# Fitting a nanobody to a GNAT family acetyltransferase

A surface that mixes aromatic, aliphatic and polar groups poses a chemical problem: a binder has to cover the oily parts without stranding the polar ones away from water or a hydrogen-bond partner. Here that surface runs across the helices, strands and loops of a GNAT family N-acetyltransferase from Rhodanobacteraceae, and the binder is a nanobody.

Target sequence: MTGPADKGLEAADRAGLEAAHVRLLAEARYRASIYLPVMEPGVLDSDAALAELRRLATSGRHARIRILTHDANRAHREGHRLLALVQRLPTAVAIRVPTDETHLHYPSAFTTADDAGAYLFRPVFSRFEAEGSLDAPGQTSRLLAYFDEVWERSEAAWEIRPLGI

Starting nanobody: QVQLQESGGGSVQPGGSLTLSCAASGYIISTGSTGWFRQAPGKENEGVAAIDPLLKITTYADSVKGRFTISRDNAKDTVYLRMNSLKPEDTAIYYCASLFISRKSYGVESYWGQGTQVTVSS

Co-folded model of the target and the binder:
Amino acid sequence: MTGPADKGLEAADRAGLEAAHVRLLAEARYRASIYLPVMEPGVLDSDAALAELRRLATSGRHARIRILTHDANRAHREGHRLLALVQRLPTAVAIRVPTDETHLHYPSAFTTADDAGAYLFRPVFSRFEAEGSLDAPGQTSRLLAYFDEVWERSEAAWEIRPLGI
Amino acid sequence: QVQLQESGGGSVQPGGSLTLSCAASGYIISTGSTGWFRQAPGKENEGVAAIDPLLKITTYADSVKGRFTISRDNAKDTVYLRMNSLKPEDTAIYYCASLFISRKSYGVESYWGQGTQVTVSS
Repeated sequence: MTGPADKGLEAADRAGLEAAHVRLLAEARYRASIYLPVMEPGVLDSDAALAELRRLATSGRHARIRILTHDANRAHREGHRLLALVQRLPTAVAIRVPTDETHLHYPSAFTTADDAGAYLFRPVFSRFEAEGSLDAPGQTSRLLAYFDEVWERSEAAWEIRPLGI
Repeated sequence: QVQLQESGGGSVQPGGSLTLSCAASGYIISTGSTGWFRQAPGKENEGVAAIDPLLKITTYADSVKGRFTISRDNAKDTVYLRMNSLKPEDTAIYYCASLFISRKSYGVESYWGQGTQVTVSS
């Protein structure tokens, strides 16, 4: 990031995608909404990204991280590191799986920070390329509207149980 | 079944313009991502542009940014690639592809058109 006015996010490879996620999540004050059709290794599972998510999840009683994925059983079997947050912090971190067949075909991934202003979008076109902004309320609101539509027609992933006591 | 048909290819001089069309059937294009790819002689297939029709977010390869524009018409189930300021290095077979997550395997699946030739030469 160069200069105070540089609000753009871009990624062209795995390291860049991690850096863009960390930049985005560092701006998050109370909410993150994460749409990952496939929770693949190397995406949102770095130490730096998880530290920002943990900071957010423990930042206050209203903190909320919402995760949508199309196959929670696969994510669980493959050991994606986001699942540790879901299991350890279930009041702040929730994961759901869409039930609507149209939603289950959507191929792109995105993350938003807070209710307006910041997003990162990964088209299916490229595995690690992404575009976003730390200050784009129109695009962020559009992504959140879709996220919320899918979220309301999704079920909790029963295989990802909180670490019980 | 998804079926994709490209059209609009042809020969132009450097600096010219062409618009490619990708007509789709059997798939709700409003919920999927559609992209343009190209393969020049002796080169690997490369991504050119893609559009997410629900979110109207577009992406471009660096080599075509500012010259190419992808758009879609949901009423016609058609995606367009407007190519301006064409260069000889844009010569290739251009393919459209529809990309989606399979409900059964949860992997990315793709359907490809047959391709349309674009030739840019003096």

All structures and binding effects below are inferred by computation, and none is measured. Numbering is sequential along each chain and follows no antibody scheme. A script chooses the mutations and applies them to the best nanobody so far, called the template. The first template is the starting design, which the calculation cannot place reliably on the target.

## Trial 1: Position 101

Tyrosine in place of Ile101, in CDR3, is predicted to be helpful. The nanobody now has a defined pose, with Tyr101 lying against target Pro37, Val38, His70, His105 and Pro107 and sharing a backbone-to-backbone hydrogen bond with His105. A broad ring plausibly spans these loop residues better than a short, branched side chain. This variant becomes the template.

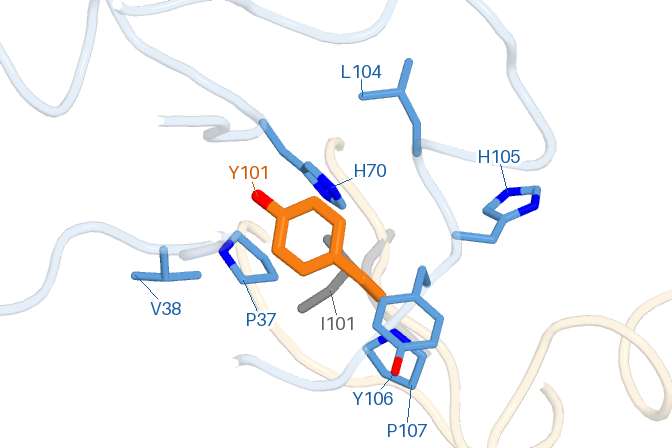
Tyrosine (new side chain, orange) in place of Ile101 (old side chain, gray), with target residues including Pro37, Val38, His70 and His105 in blue. Only one of the repeated predictions is pictured each time, with dashes for its possible hydrogen bonds; the text goes by what most predictions agree on, which may be fewer bonds.

## Trial 2: Position 33

Alanine in place of Ser33, in CDR1, is predicted to be harmless but brings no gain. Serine only grazes target Pro107, Ser108 and Val124, and alanine just reaches Pro107 and Val124, so the hydroxyl appears dispensable. Elsewhere, binder Tyr101 trades target Pro107 for Leu104, and binder Arg103 loses its hydrogen bond to the backbone of target His70. The template keeps serine.

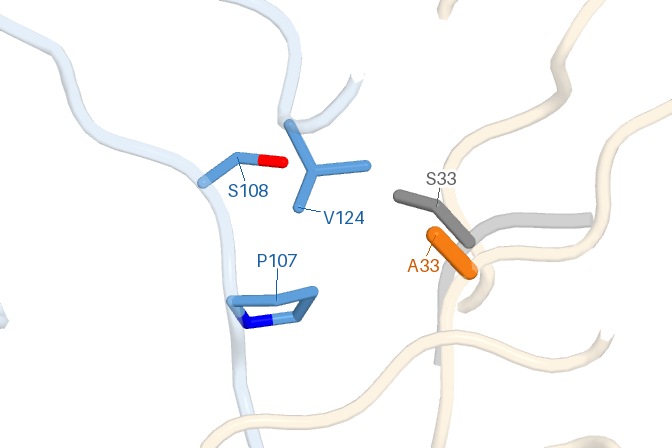
Alanine in place of Ser33, beside target Pro107, Ser108 and Val124.

## Trial 3: Position 103

The calculation disfavors proline in place of Arg103, in CDR3. Proline rests against target Leu104 and His105 but cannot donate arginine's hydrogen bond to the His70 backbone. Binder Thr59 gains contact with target Glu131, while binder Tyr106 leaves target Val38 and Arg74. Proline's constrained backbone may reshape the loop, and arginine stays.

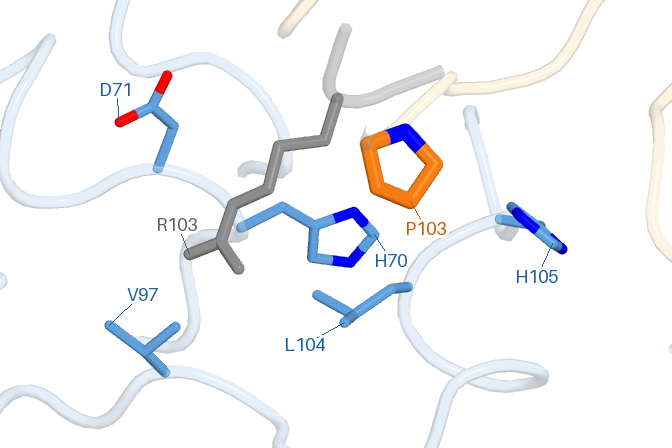
Proline in place of Arg103, with target His70, Asp71, Leu104 and His105.

## Trial 4: Positions 27, 52 and 101

Phenylalanine in place of Tyr27, leucine in place of Asp52 and arginine in place of Tyr101 are together expected to hurt badly. No reliable pose remains. In the template, binder Tyr27 skims target His105, binder Asp52 hydrogen-bonds to target Tyr106 and Ser108, and binder Tyr101 covers the patch around target Pro37. The latter two have more to lose, but the blame cannot be apportioned. All three mutations are dropped.

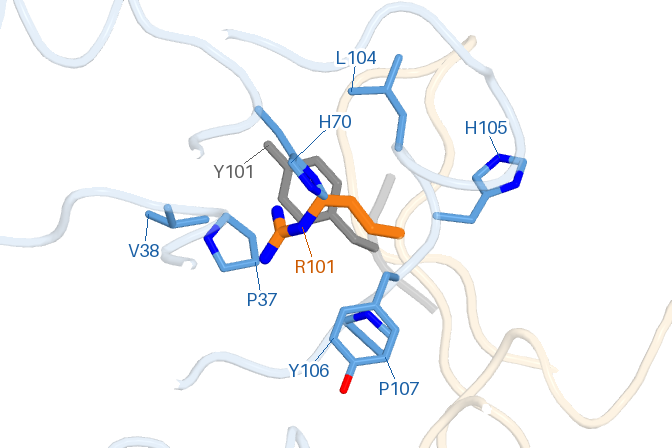
Arginine in place of Tyr101, laid onto the template's pose near target Pro37, Val38, His70 and His105.

## Trial 5: Position 108

Isoleucine in place of Val108, in CDR3, is predicted to be neutral. The larger side chain keeps valine's contact with target Val124 and also reaches Pro107. Meanwhile binder Tyr101 loses that same proline, and binder Arg103 loses its hydrogen bond to target His70. The gain and losses may cancel, and the template is unchanged.

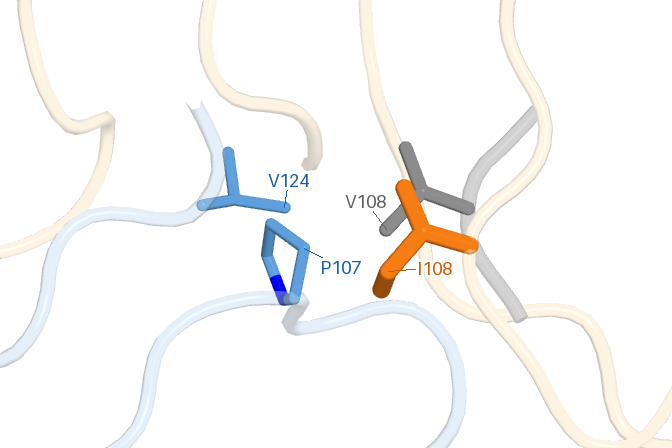
Isoleucine in place of Val108, next to target Pro107 and Val124.

## Trial 6: Positions 101, 106 and 108

Combining leucine in place of Tyr101, glycine in place of Tyr106 and isoleucine in place of Val108 is predicted to be harmful. The variant cannot be placed with confidence and is set aside. It lacks both the ring at 101 and the binder Tyr106 ring, which lies against target Val38, Asp71 and Arg74 in the template. Since the isoleucine is neutral alone, removing one or both tyrosines is the likelier cause.

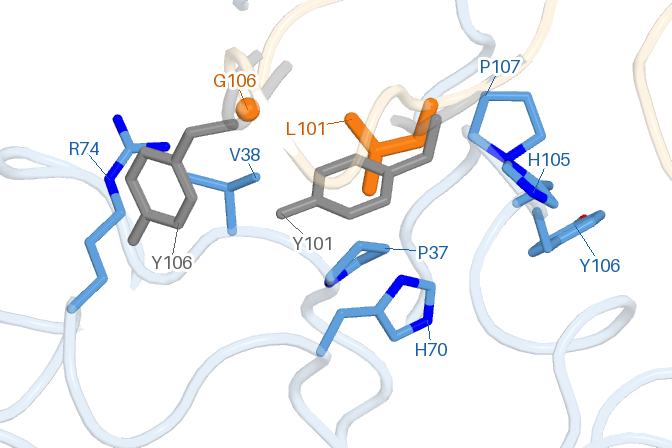
Leucine in place of Tyr101 and glycine in place of binder Tyr106, with target Pro37, Val38, His70, Arg74 and His105.

## Trial 7: Positions 33, 54 and 108

Alanine in place of Ser33, alanine in place of Leu54 and isoleucine in place of Val108 are together expected to help. In CDR2, Ala54 keeps leucine's contact with target Tyr146 but gives up target Tyr106. Binder Ala33 remains marginal, Ile108 picks up target Pro107 as binder Tyr101 releases it, and binder Thr31 gains target His105.

The mutations at 33 and 108 are each neutral alone, which suggests either a better fit for the smaller residue at 54 or a joint effect. All three enter the template.

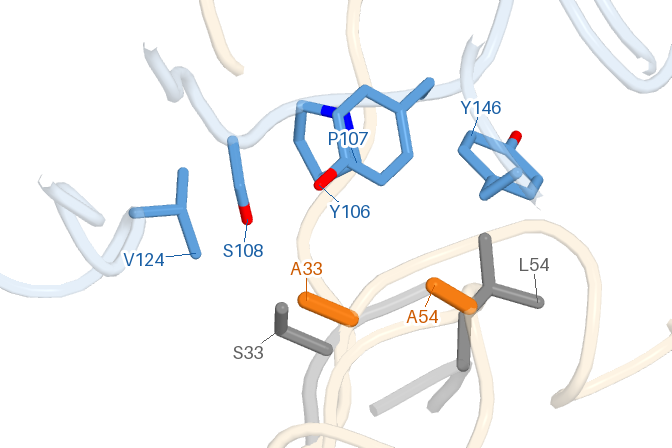
Alanines in place of Leu54 and Ser33, with target Tyr106, Pro107, Ser108, Val124 and Tyr146.

## Trial 8: Positions 52, 54 and 101

A variant with serine in place of Asp52, glutamate in place of Ala54 and lysine in place of Tyr101 is strongly disfavored by the calculation. It has no dependable pose and is not kept. It removes the carboxylate that bonds to target Tyr106 and Ser108, and introduces charges where uncharged residues meet target Tyr146 and the Pro37 patch. Any of these could be costly.

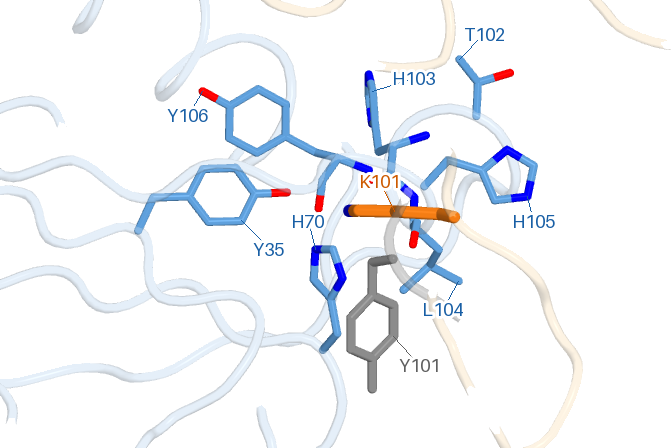
Lysine in place of Tyr101, laid onto the template's pose near target Tyr35, His70, Leu104 and His105.

## Trial 9: Position 52

On its own, leucine in place of Asp52 is predicted to be very harmful. Aspartate hydrogen-bonds to target Tyr106 and Ser108 while nestling against that tyrosine and Phe121; with leucine, no credible pose emerges. Leucine has a similar branched outline but no polar atoms, so the hydrogen bonds probably matter. This mutation could by itself account for trial 4, and aspartate stays.

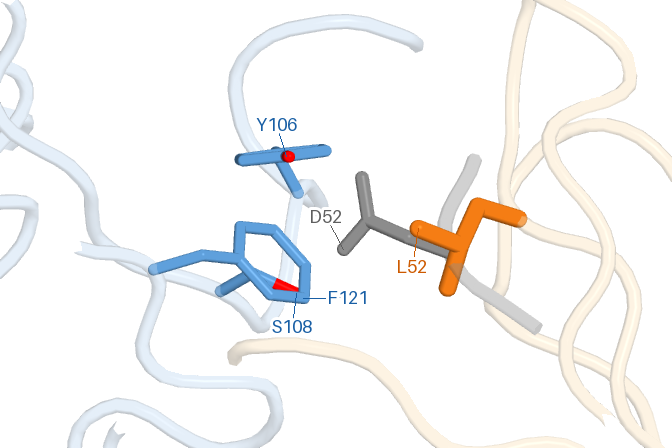
Leucine in place of Asp52, with target Tyr106, Ser108 and Phe121.

## Trial 10: Position 100

Leucine in place of Phe100, in CDR3, is expected to hurt. Phenylalanine only brushes target His105 and Pro107, whereas leucine settles against His105. Binder Tyr101 adds a hydrogen bond to that histidine and binder Arg103 reaches target Leu104, but binder Thr31 and Tyr101 lose packing with target His105 and Pro37, respectively. Closer contact here may come at the neighbors' expense, and phenylalanine is retained.

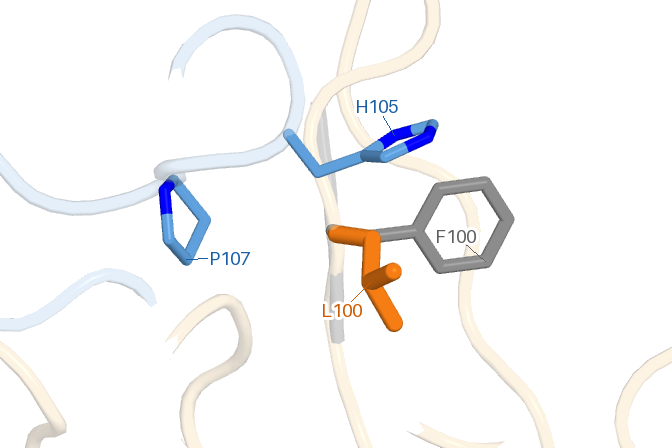
Leucine in place of Phe100, beside target His105 and Pro107.

## Trial 11: Position 52

The calculation strongly disfavors glycine in place of Asp52. With no side chain to bond to target Tyr106 and Ser108 or to meet Phe121, the nanobody again lacks a trustworthy pose. Glycine cannot crowd the site, so the loss of aspartate's interactions is a better shared explanation for this and the leucine result than bulk. The template stands.

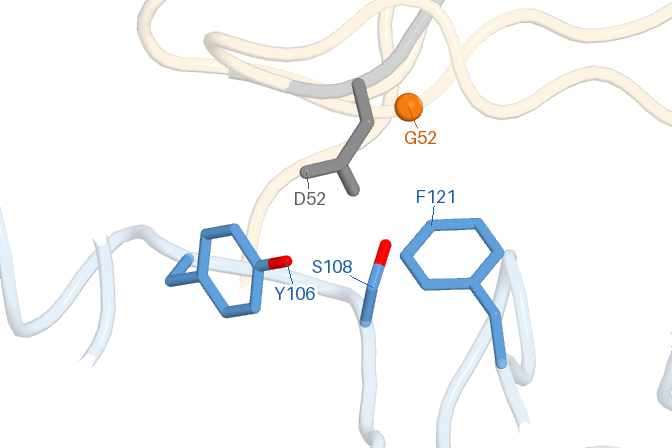
Glycine in place of Asp52, with target Tyr106, Ser108 and Phe121.

## Trial 12: Positions 52, 59 and 108

Tyrosine in place of Asp52, glutamate in place of Thr59 and tyrosine in place of Ile108 are jointly predicted to be very harmful. Placement becomes uncertain, and none is kept. In the template, Thr59 touches target Pro123, and Ile108 covers target Pro107 and Val124. Losing Asp52 probably suffices to explain the result, so little can be concluded about the other two mutations.

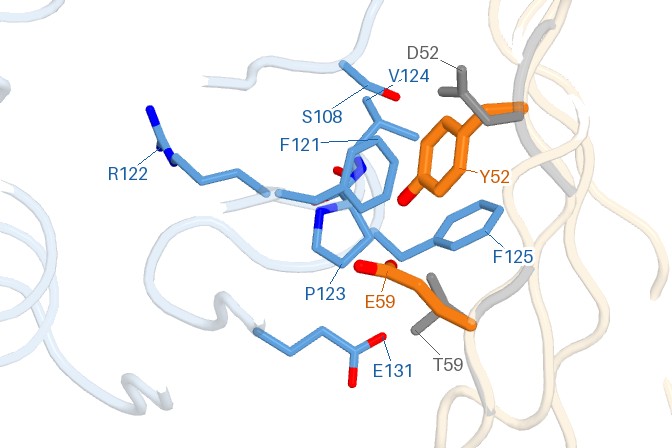
Tyrosine in place of Asp52 and glutamate in place of Thr59, laid onto the template's pose near target Ser108, Phe121, Pro123 and Glu131.

## Trial 13: Position 31

Proline in place of Thr31, in CDR1, is disfavored by the calculation. Threonine contacts target Thr102 and His105, while proline keeps only the histidine. CDR3 gains contacts with target Leu104, His105 and Arg74, but binder Leu99 loses target Phe125 and binder Tyr106 loses target Val38. A more rigid CDR1 may disturb how the adjacent loop sits. Threonine remains.

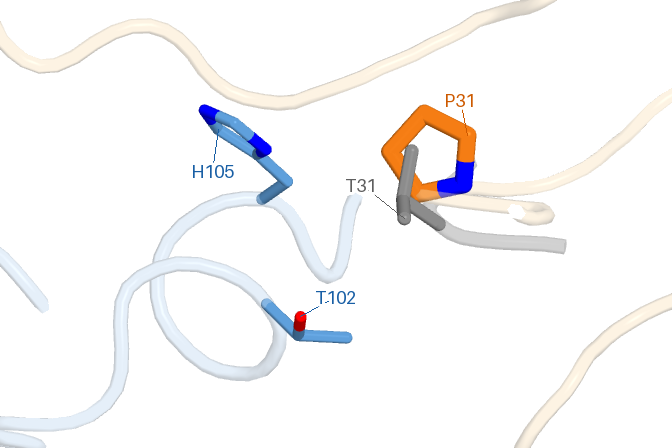
Proline in place of Thr31, near target Thr102 and His105.

## Trial 14: Position 101

Isoleucine in place of Tyr101, a return to the starting residue, is expected to hurt greatly. Backbone hydrogen bonding to target His105 survives, and isoleucine touches target Pro37 and Pro107, but the ring's packing with Val38, His70 and His105 is gone. Other contacts rearrange, and even a new salt bridge from binder Arg103 to target Glu101 does not compensate. As in trial 1, the tyrosine side chain's reach seems to be what counts, and it stays.

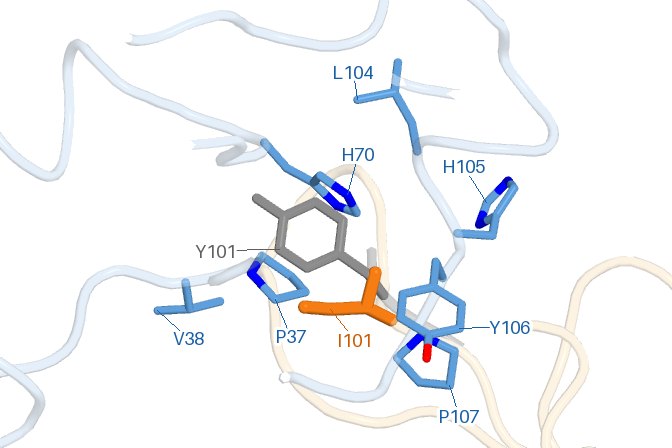
Isoleucine in place of Tyr101, with target Pro37, Val38, His70, His105 and Pro107.

## Trial 15: Position 99

Isoleucine in place of Leu99, in CDR3, is predicted to be harmful. Both isomers lie against target Val124 and Phe125, and binder Phe100 and Arg103 even gain packing with target His105 and Leu104, respectively. The contacts do not explain this result. The template keeps leucine.

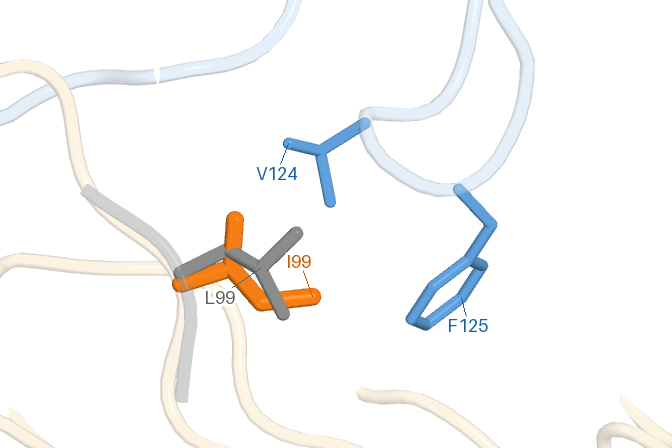
Isoleucine in place of Leu99, beside target Val124 and Phe125.

## Trial 16: Position 99

Phenylalanine in place of Leu99 is favored by the calculation. Its target partners are still Val124 and Phe125, but a flat ring may cover this hydrophobic patch better than either aliphatic isomer. Elsewhere, binder Pro53 gains target Tyr146 and binder Phe100 closes onto target His105. This variant becomes the template.

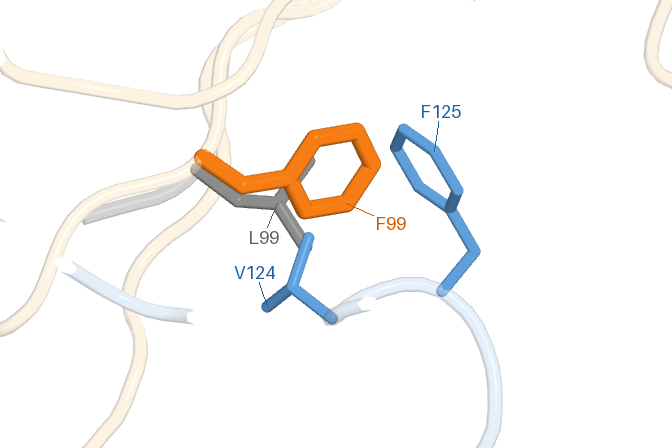
Phenylalanine in place of Leu99, beside target Val124 and Phe125.

## Trial 17: Position 32

Leucine in place of Gly32, in CDR1, is expected to hurt. Glycine sits just within reach of target Pro107, whereas leucine finds no consistent partner and the nanobody shifts. CDR2 gains contacts with target Phe121, Gln139 and Tyr146, but binder Thr31 loses its hold on target Thr102 and His105, hydrogen bond included. The loop may need glycine's small size or backbone freedom, and glycine is kept.

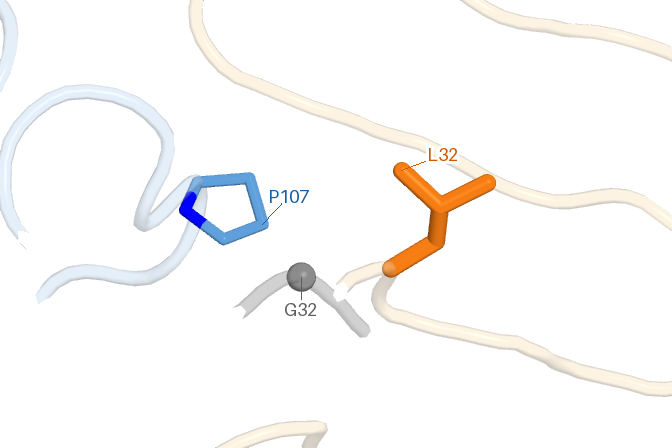
Leucine in place of Gly32, with target Pro107.

## Trial 18: Position 53

Aspartate in place of Pro53, in CDR2, is expected to make little difference. Proline leans on target Tyr106 and Tyr146, while aspartate has no lasting contact. Binder Thr31 loses target His105 and binder Phe99 loses target Phe125, yet binder Ile29, Thr31 and Ala33 find new contacts with target His105, Thr102 and Val124, respectively. These may offset the losses. Proline stays.

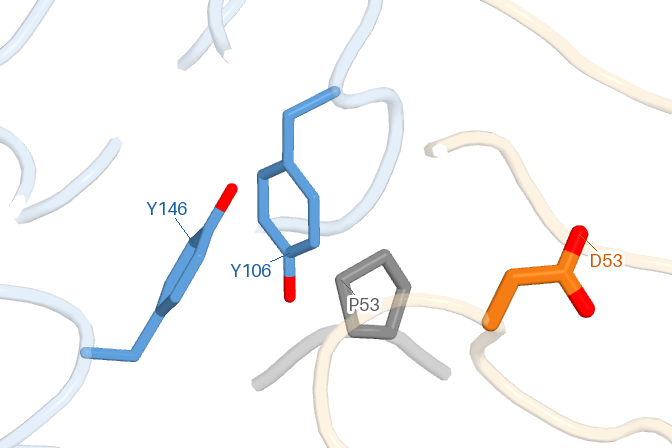
Aspartate in place of Pro53, with target Tyr106 and Tyr146.

## The resulting design

The best design is the template from trial 16, which carries Ala33, Ala54, Phe99, Tyr101 and Ile108 as its changes from the start. The calculation favors it over the starting nanobody by a wide margin and predicts its interface with confidence.

Final nanobody: QVQLQESGGGSVQPGGSLTLSCAASGYIISTGATGWFRQAPGKENEGVAAIDPALKITTYADSVKGRFTISRDNAKDTVYLRMNSLKPEDTAIYYCASFFYSRKSYGIESYWGQGTQVTVSS

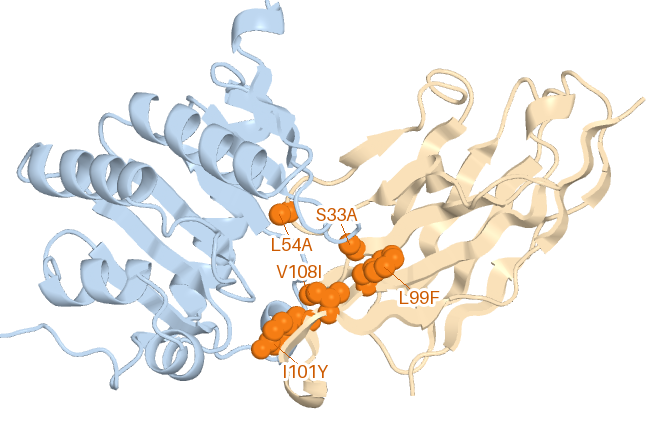
The whole final complex, with the target in pale blue, the binder in pale orange and the side chains that differ from the start as orange spheres.

## What this target wants from a binder

The predictions favor a polar anchor accompanied by aromatic packing. The anchor is binder Asp52, hydrogen-bonded to target Tyr106 and Ser108. At binder position 101 they favor tyrosine, which spans target Pro37, Val38, His70, Leu104 and His105 and pairs with the His105 backbone. At position 99, facing target Val124 and Phe125, they prefer phenylalanine to leucine, and leucine to isoleucine.

Around this core, the calculation favors keeping binder Thr31 and Phe100 against target His105, along with Gly32 and Arg103, though each is compared with only one alternative. Support for a small residue at binder position 54, and for binder Tyr106 against target Val38, Asp71 and Arg74, comes only from combined mutations. Binder positions 33, 53 and 108 tolerate the single substitutions tried.

The predictions argue against stripping the carboxylate from position 52, replacing the ring at 101 with an aliphatic side chain, adding bulk at 32, or putting proline at 31 or 103. They also caution against judging a mutation by its new contacts alone, since a local gain often comes with a loss elsewhere in the modelled interface.